# Editing a minibinder against a KGK family protein

The target was a KGK family protein from Nostocales.

Target sequence: MNKIFQPLECDSDVLLFNNTTYLVSQFKELIRSDFANKFHNHINSNYLVSIPEALFKIEDIIWKFDGQGINCRILRVSSTGWKPGKLRIRISTEIIPPPPSNPRVGTQIQYKIGLEFCPDEPDEPAEPESPLDDIRKMMQAT

Starting binder sequence: SNKELYYVYIAFKAKYLYKNLRDKLSKKQIKMIIKTLKIAKKKSKDKKLKVFIQEVIDAYEAL

Modelled complex:
């Protein structure tokens, strides 16, 4: 079965990896921090392409991680119950030149993290579940 | 921590139900959602989340 990865649009969805849970927003920040720490200086020094005739500036870089993804479970705000699947990431780097009025700021680099999810099984109406069941289960976990 | 993330999930789930499914919620279910939101608001340590939860409570109480 070909894997179809869909973007996760809701930062308040919950990811579960074995014994650890994250909000989607928290997981994105972990990725952003690790990536920025490793790549900021390289990108800041290497966003220009030059030849004798011209200098071209990179404005955006898209970093795709198109492998199998990693195993996790997701609990979506918009659906019911934990779903197993594979998680992938996508990183967008925007390179913003300094404003002419304040060159002290320097070039700014913004990192935007996207998550993509591929369920292990197609969504199906399974057991009849109350729309409140996920809320009740989460309150019991607290 | 793990507990705080559950309050975030609860708040946004309740908002989703209000926006997309409120016509399918019984009066009893609405009261339960409000009660759960009030508990989450009290337990949360995040001032911005408390404000958001109160906004969701207000929306449900206006029904």
């Amino acid at each position: 079965m070909n894997k179809i990865f869909q973007p996760l649009e809701c930062d308040s969805d919950v990811l579960l990896f074995n014994n650890t849970t994250y909000l989607v927003s928290q997981f994105k920040e972990l990725i952003r921090s690790d990536f920025a720490n490793k790549f900021h200086n390289h990108i800041n020094s290497n966003y220009l392409v030059s030849i004798p005739e011209a200098l071209f500036k990179i404005e955006d870089i898209i970093w795709k991680f198109d492998g199998q993804g990693i195993n996790c479970r997701i609990l979506r705000v918009s659906s019911t119950g934990w779903k197993p699947g594979k998680l992938r990431i996508r990183i967008s780097t925007e390179i913003i030149p300094p404003p002419p009025s304040n060159p002290r700021v320097g070039t700014q680099i913004q990192y935007k993290i996207g998550l993509e999810f591929c369920p292990d099984e197609p969504d199906e109406p399974a057991e009849p579940e109350s729309p409140l069941d996920d809320i009740r289960k989460m309150m019991q976990a607290t | 921590s793990n507990k705080e993330l559950y309050y975030v999930y609860i708040a946004f789930k309740a908002k989703y139900l209000y926006k997309n499914l409120r016509d399918k919620l019984s009066k009893k279910q609405i009261k339960m959602i409000i009660k759960t939101l009030k508990i989450a608001k009290k337990k949360s340590k995040d001032k911005k989340l408390k404000v958001f939860i109160q906004e969701v409570i207000d929306a449900y109480e206006a029904l």

Every structure and binding outcome here came from a prediction, not a measurement.

## Leu5 to Ile and Lys13 to Thr

The first design changed Leu5 to Ile and Lys13 to Thr in the binder's first helix, and was predicted to diminish binding sharply. Leu5 had rested against the target's Val14, Thr21 and Leu23, while Lys13 had hydrogen-bonded to the target backbone at Val77 and Ser79. The edited binder could not be placed reliably. Threonine was probably too short to make those bonds, though either edit could have been responsible.

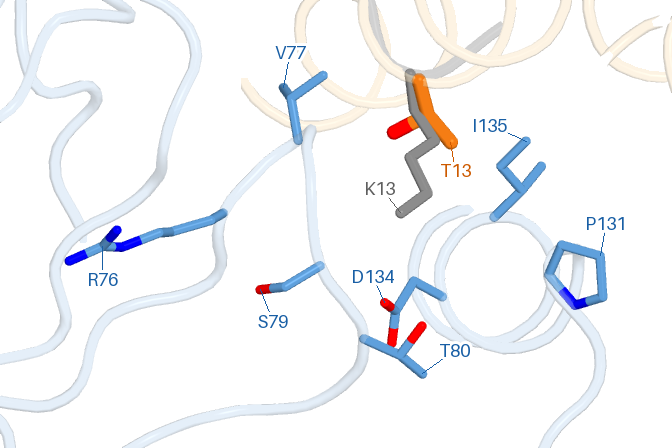
Lys13 to Thr, overlaid on the earlier pose near target Val77, Ser79 and Ile135, with the old side chain gray, the new one orange and target residues blue. Here and below, any dashes link polar atoms that lie close in one sampled model; a bond that most other predictions lack is treated as absent in the text.

## Lys13 to Trp and Tyr16 to Val

With Lys13 to Trp and Tyr16 to Val, the binder ranked far worse than the start. Both original residues had touched the target's Val77, and Tyr16 had also reached Ser78 in the same target loop. No dependable binding arrangement emerged. Tryptophan lacks lysine's flexible, charged tip and valine lacks tyrosine's reach, so both may have fitted this loop poorly.

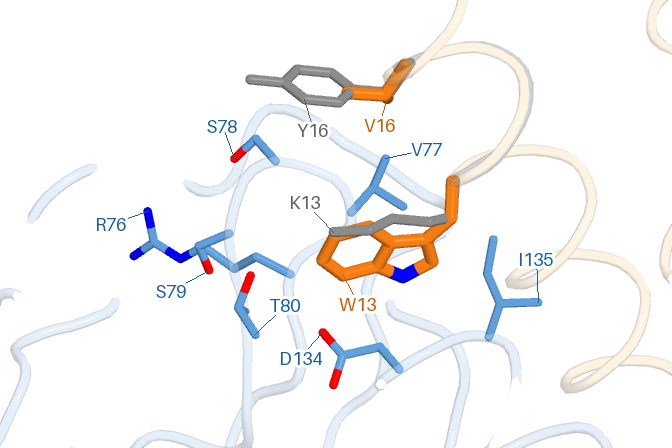
Lys13 to Trp and Tyr16 to Val, overlaid on the earlier pose beside target Val77, Ser78 and Ser79.

## Tyr7 to Glu

The single edit Tyr7 to Glu was predicted to be very harmful. In the binder's first helix, Tyr7 had leaned on the target's Thr142, and with glutamate there the binder's placement became uncertain. Trading an aromatic ring for a charge may have removed useful packing surface, but that modest contact hardly explained so large an effect.

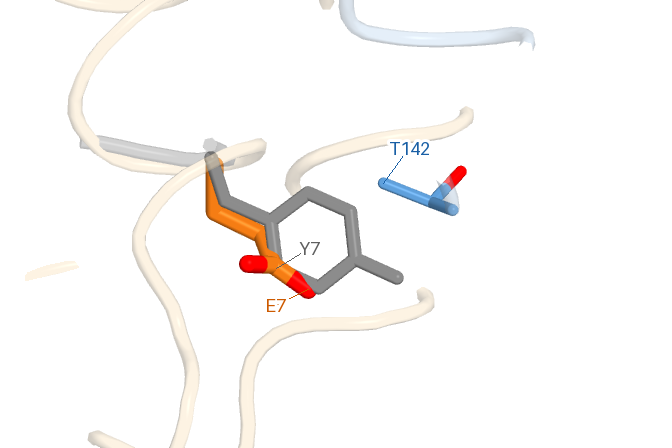
Tyr7 to Glu, overlaid on the earlier pose next to target Thr142.

## Gln29 to Val and Met32 to Trp

In the binder's second helix, Gln29 to Val and Met32 to Trp were strongly disfavored by the calculation. Both original side chains had met the target's Leu132, with Met32 also lying against target Arg136. The new complex was too uncertain to interpret. Valine's weak preference for helices and tryptophan's bulk were both plausible causes.

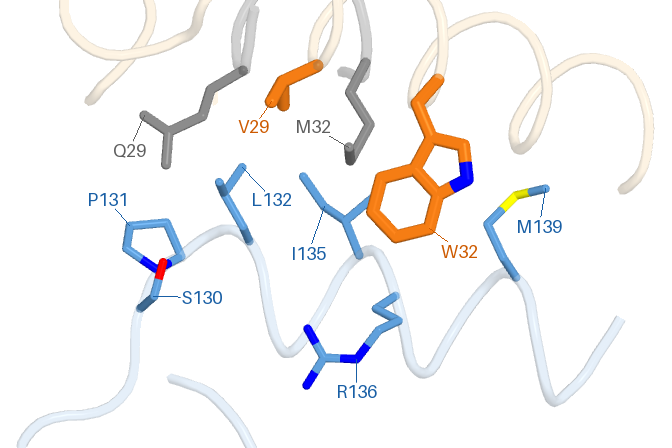
Gln29 to Val and Met32 to Trp near target Leu132, Ile135 and Arg136.

## Lys15 to Gln and Thr36 to Gln

Changing Lys15 to Gln and Thr36 to Gln was predicted to destabilize the complex greatly. Lys15, in the first helix, had made no consistent contact, whereas Thr36, in the second, had touched the target's Ile135 and Met139. No trustworthy pose was found. A polar amide may have suited that greasy patch badly, although an indirect effect from position 15 remained possible.

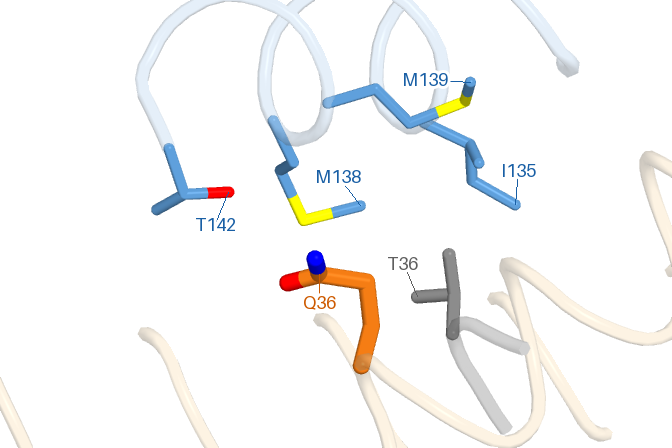
Thr36 to Gln beside target Ile135, Met138 and Met139.

## Ile39 to Met

Ile39 to Met was predicted to be harmless, ranking about level with the start. Either side chain at this second-helix position rested on the target's Met139, suggesting that one hydrophobic residue could stand in for another. The starting binder remained the best design so far.

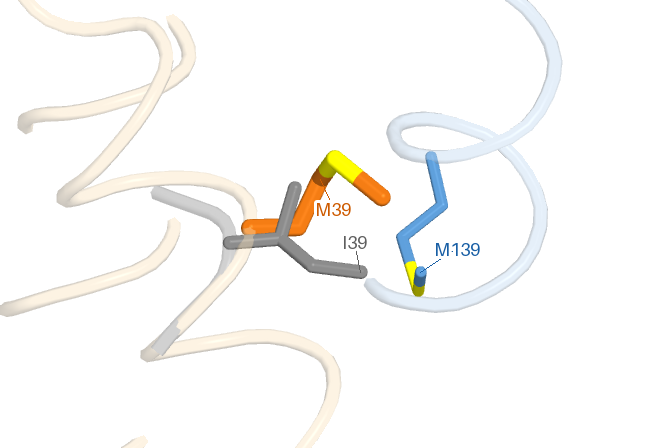
Ile39 to Met next to target Met139.

## Asn2 to Asp and Tyr6 to Leu

The design carrying Asn2 to Asp and Tyr6 to Leu ranked worse than the start. Near the beginning of the first helix, Asn2 had lacked a steady partner, while Tyr6 had lain against the target's Met138 and Thr142. The variant had no reliable placement, so the effects of the added charge and the lost ring could not be told apart.

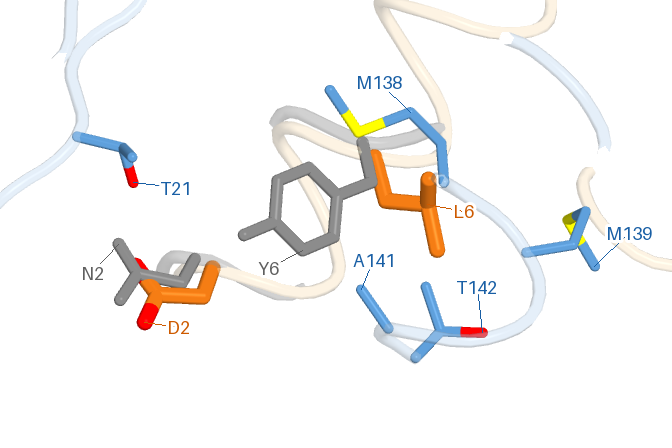
Asn2 to Asp and Tyr6 to Leu, overlaid on the earlier pose near target Thr21, Met138 and Thr142.

## Leu5 to Tyr and Tyr6 to Leu

Swapping two neighbors, Leu5 to Tyr and Tyr6 to Leu, was predicted to diminish binding severely. Leu5 had faced the target's strand residues Val14, Thr21 and Leu23, and Tyr6 had faced its Met138 and Thr142. The prediction settled on no convincing complex. Tyrosine may have been too large for the strand surface, and leucine at position 6 was again a suspect.

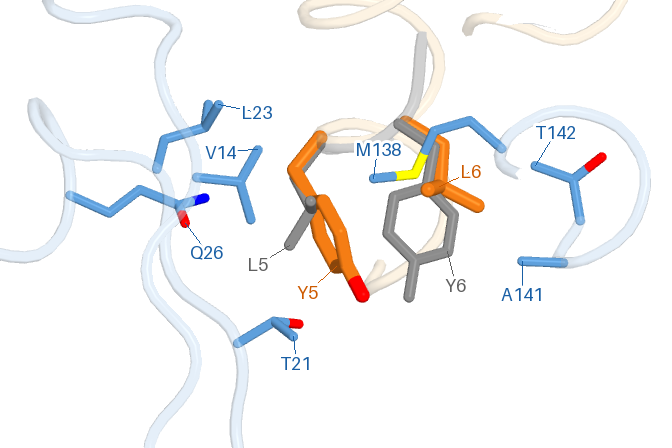
Leu5 to Tyr and Tyr6 to Leu, overlaid on the earlier pose near target Val14, Leu23 and Met138.

## Tyr6 to Ile and Val8 to Thr

Together, Tyr6 to Ile and Val8 to Thr were predicted to boost binding. Ile6 kept the contacts with target Met138 and Thr142 and added Ala141, while Thr8 touched target Leu23 as valine had. Elsewhere, binder Lys3 lost target Thr142, binder Met32 lost target Arg136, and binder Tyr9 gave up a hydrogen bond to the target's Arg76 backbone.

Compact isoleucine may have nestled better against the end of the target helix, but neither edit was tested alone. Both were carried forward in the best design so far.

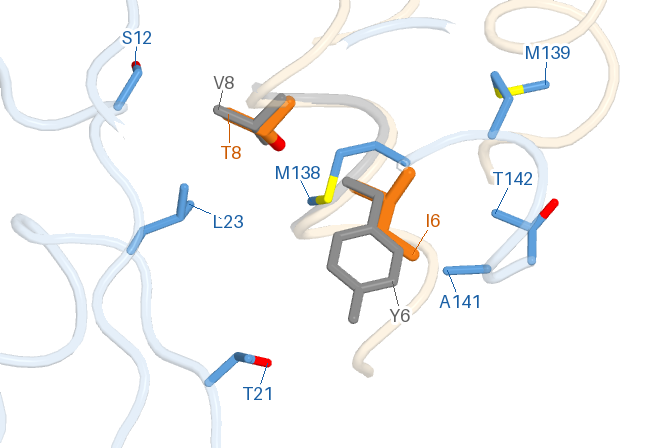
Tyr6 to Ile and Val8 to Thr with target Leu23, Met138, Ala141 and Thr142.

## Met32 to Glu

On that background, Met32 to Glu was predicted to stabilize the complex. Glutamate preserved methionine's contact with the target's Leu132 and formed a salt bridge with its Arg136. As this was the only edit, the charge pairing was the likely reason: glutamate's carbon stem could still meet the leucine while its acidic tip engaged the arginine. Glu32 was kept.

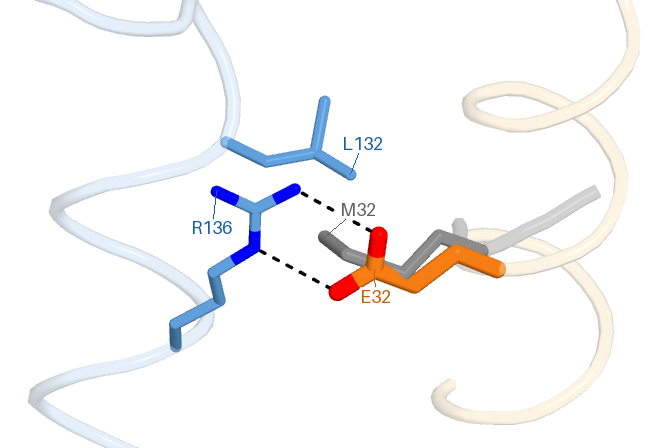
Met32 to Glu beside target Leu132 and Arg136.

## Ile10 to Thr and Ile39 to Val

Ile10 to Thr and Ile39 to Val left the ranking essentially unchanged. Ile10 had touched the target's Ile135, Met138 and Met139, but threonine reached only Met139. Val39 held on to that same methionine, and the binder's Ile6 and Tyr7 gained contact with it, perhaps offsetting the loss. Neither edit was adopted.

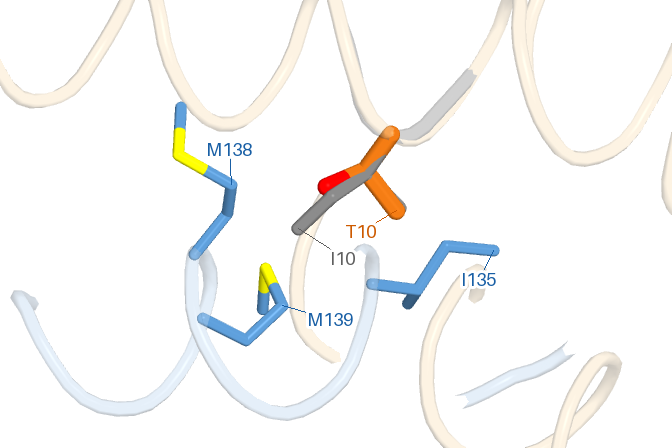
Ile10 to Thr near target Ile135, Met138 and Met139.

## Ile6 to Leu and Glu32 to Met

Combining Ile6 to Leu with Glu32 to Met ranked far worse than the best design so far. Met32 could not form the salt bridge to target Arg136, and Leu6 missed target Ala141. The binder's Tyr16 also lost a hydrogen bond to the target's Ser78 backbone, and binder Leu25 left target Pro131. New contacts, including a salt bridge from binder Lys13 to target Asp134, evidently did not compensate. Undoing the glutamate probably explained part of the drop, with leucine adding to it.

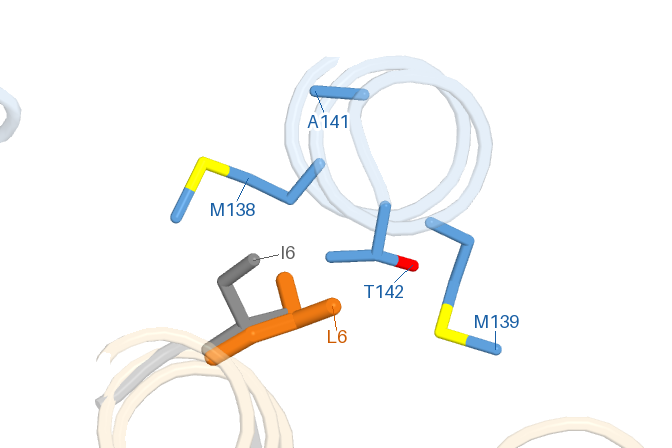
Ile6 to Leu among target Met138, Met139, Ala141 and Thr142.

## Phe12 to His and Thr36 to Tyr

The pair Phe12 to His and Thr36 to Tyr was favored by the calculation. In the first helix, His12 stayed against the target's Ser12 and added a hydrogen bond that phenylalanine's ring could not make. In the second, Thr36 had by now been touching only target Met139, whereas tyrosine spanned Ile135, Arg136 and Met139. Either the polar match or the wider coverage could have helped, and both edits joined the best design so far.

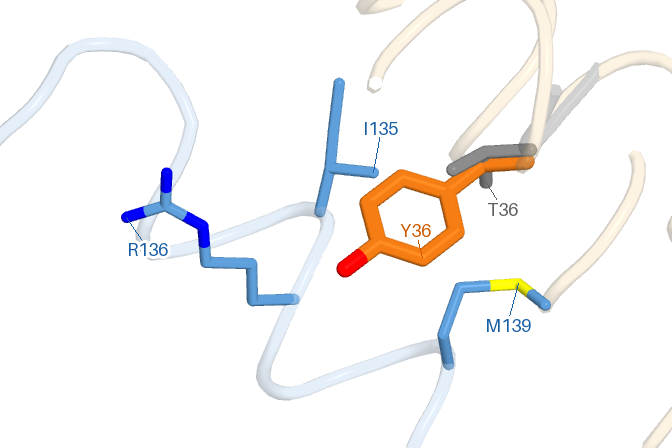
Thr36 to Tyr alongside target Ile135, Arg136 and Met139.

## Tyr9 to Phe and His12 to Phe

Tyr9 to Phe with His12 to Phe was predicted to be neutral. Phe9 met the same target residues as tyrosine: Val14, Leu75, Val77, Asp134 and Met138. The hydrogen bond to target Ser12 disappeared, as did one from binder Asn2 to target Thr21, while binder Lys13 gained a salt bridge to target Asp134. Gains and losses may have cancelled, and the design was set aside.

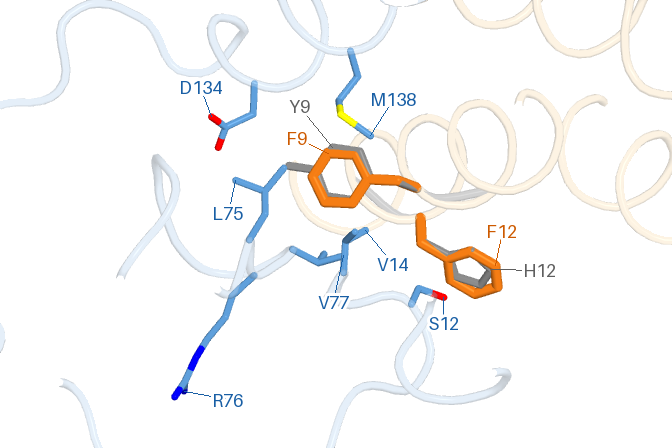
Tyr9 to Phe and His12 to Phe with target Ser12, Val14, Leu75 and Val77.

## Tyr9 to Phe and Ile10 to Val

Paired instead with Ile10 to Val, Tyr9 to Phe was predicted to be helpful. Phe9 again kept tyrosine's neighbors, and Val10 retained target Ile135 and Met139 while losing Met138. Binder Tyr7 picked up target Met139, and the salt bridge from binder Lys13 to target Asp134 appeared again, this time with His12 in place.

A ring without a hydroxyl may have suited the largely hydrophobic surroundings of position 9, though valine's share was unresolved. This became the best design so far.

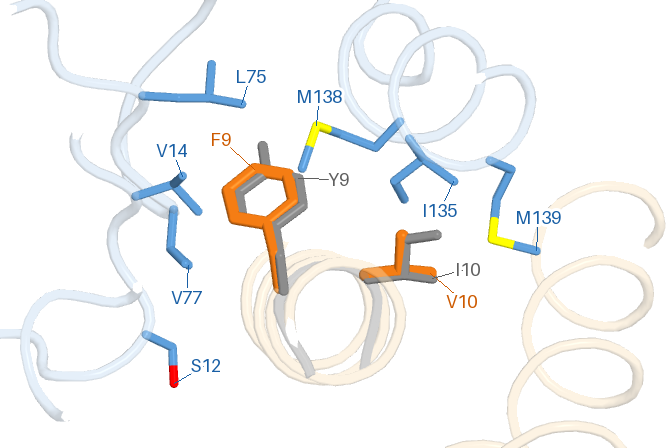
Tyr9 to Phe and Ile10 to Val near target Val14, Leu75, Ile135 and Met139.

## Ile33 to Phe

Ile33 to Phe, in the second helix, was predicted to destabilize the complex substantially. Isoleucine had touched the target's Leu132, and phenylalanine touched both Leu132 and Ile135, so the contacts did not explain the result. The larger ring might have strained the packing between helices. Ile33 stayed.

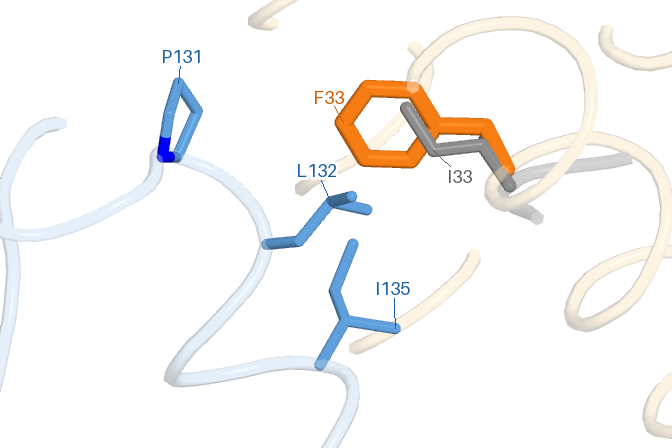
Ile33 to Phe beside target Pro131, Leu132 and Ile135.

## Lys13 to Arg and Glu32 to Phe

A design with Lys13 to Arg and Glu32 to Phe was heavily disfavored by the calculation. Arg13 kept the hydrogen bonds to the target backbone at Val77 and Ser79 and added one at Pro131, but lost the salt bridge to target Asp134. Phe32 lay against the target's Leu132, Ile135 and Arg136, with no charge to pair with the arginine. Binder Leu25 also slipped away from target Pro131. The lost charge pairs plausibly outweighed the added packing, and both edits were dropped.

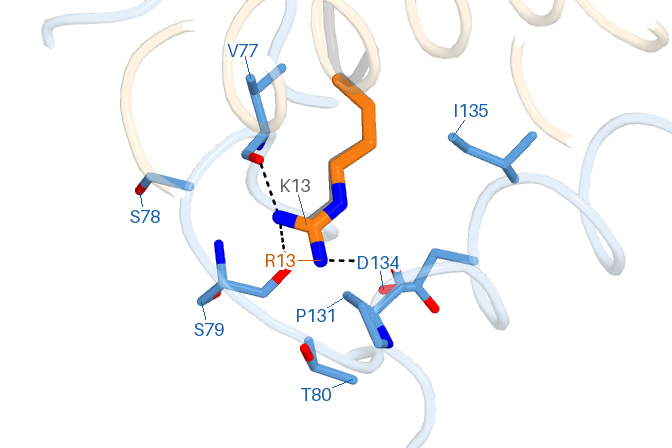
Lys13 to Arg with target Val77, Ser79, Pro131 and Asp134.

## Ile6 to Leu and Phe9 to Tyr

Ile6 to Leu and Phe9 to Tyr ranked far worse than the best design so far. Leu6 lost the target's Met139, while Tyr9 kept phenylalanine's partners. The binder's Asn2, Tyr7 and Lys13 lost their respective links to target Thr21, Met139 and Asp134. Every design containing Leu6 had ranked worse, suggesting that side-chain shape mattered there, although leucine always arrived with another edit.

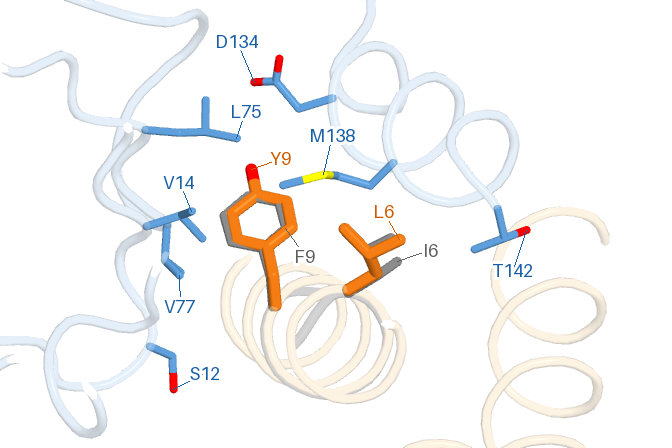
Ile6 to Leu and Phe9 to Tyr near target Val14, Asp134, Met138 and Thr142.

## The resulting design

The best design overall was the one produced by Tyr9 to Phe and Ile10 to Val. It also carried Tyr6 to Ile, Val8 to Thr, Phe12 to His, Met32 to Glu and Thr36 to Tyr. It ranked far better than the start, and its interface was predicted with confidence.

Final binder sequence: SNKELIYTFVAHKAKYLYKNLRDKLSKKQIKEIIKYLKIAKKKSKDKKLKVFIQEVIDAYEAL

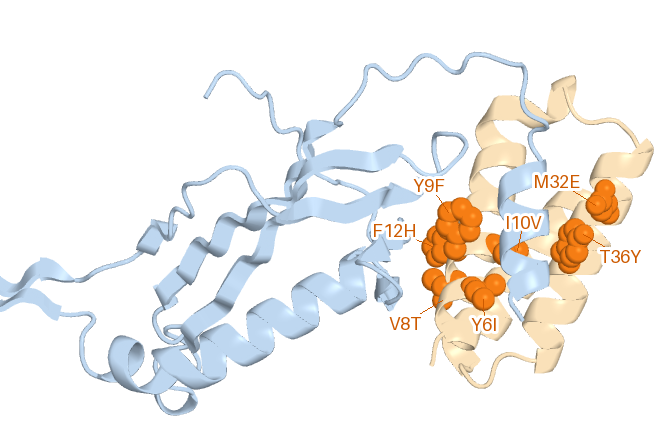
The whole final complex, with the target pale blue, the binder pale orange and side chains that differ from the start as orange spheres.

## What this target wants from a binder

The predictions favored a first helix that joined the target's strands to its C-terminal helix through hydrophobic side chains. The binder's Leu5 covered the strand surface, Phe9 reached from target Val14 and Leu75 to Met138, and the compact, branched Ile6 and Val10 sat beside Tyr7 around target Met139.

Along the target's loops, the favored design offered hydrogen bonds, from His12 to target Ser12 and from Tyr16 to the backbone of target Ser78. Lys13 bonded to the target backbone at Val77 and Ser79 while pairing with target Asp134. On the second helix, the calculation preferred an acid at position 32 opposite target Arg136, the clearest gain from a single edit. It also favored isoleucine at 33 against target Leu132 and, together with His12, a broad tyrosine ring at 36.

Binder position 39 tolerated other aliphatic or methionine side chains, and position 10 accepted smaller ones. The predictions argued directly against Glu7 and Phe33 and, through paired edits, against Leu6 or replacing Leu5 or Lys13. Extra contacts alone did not ensure a better ranking, so the predicted preference was for side chains matched in shape and charge to the patch they faced.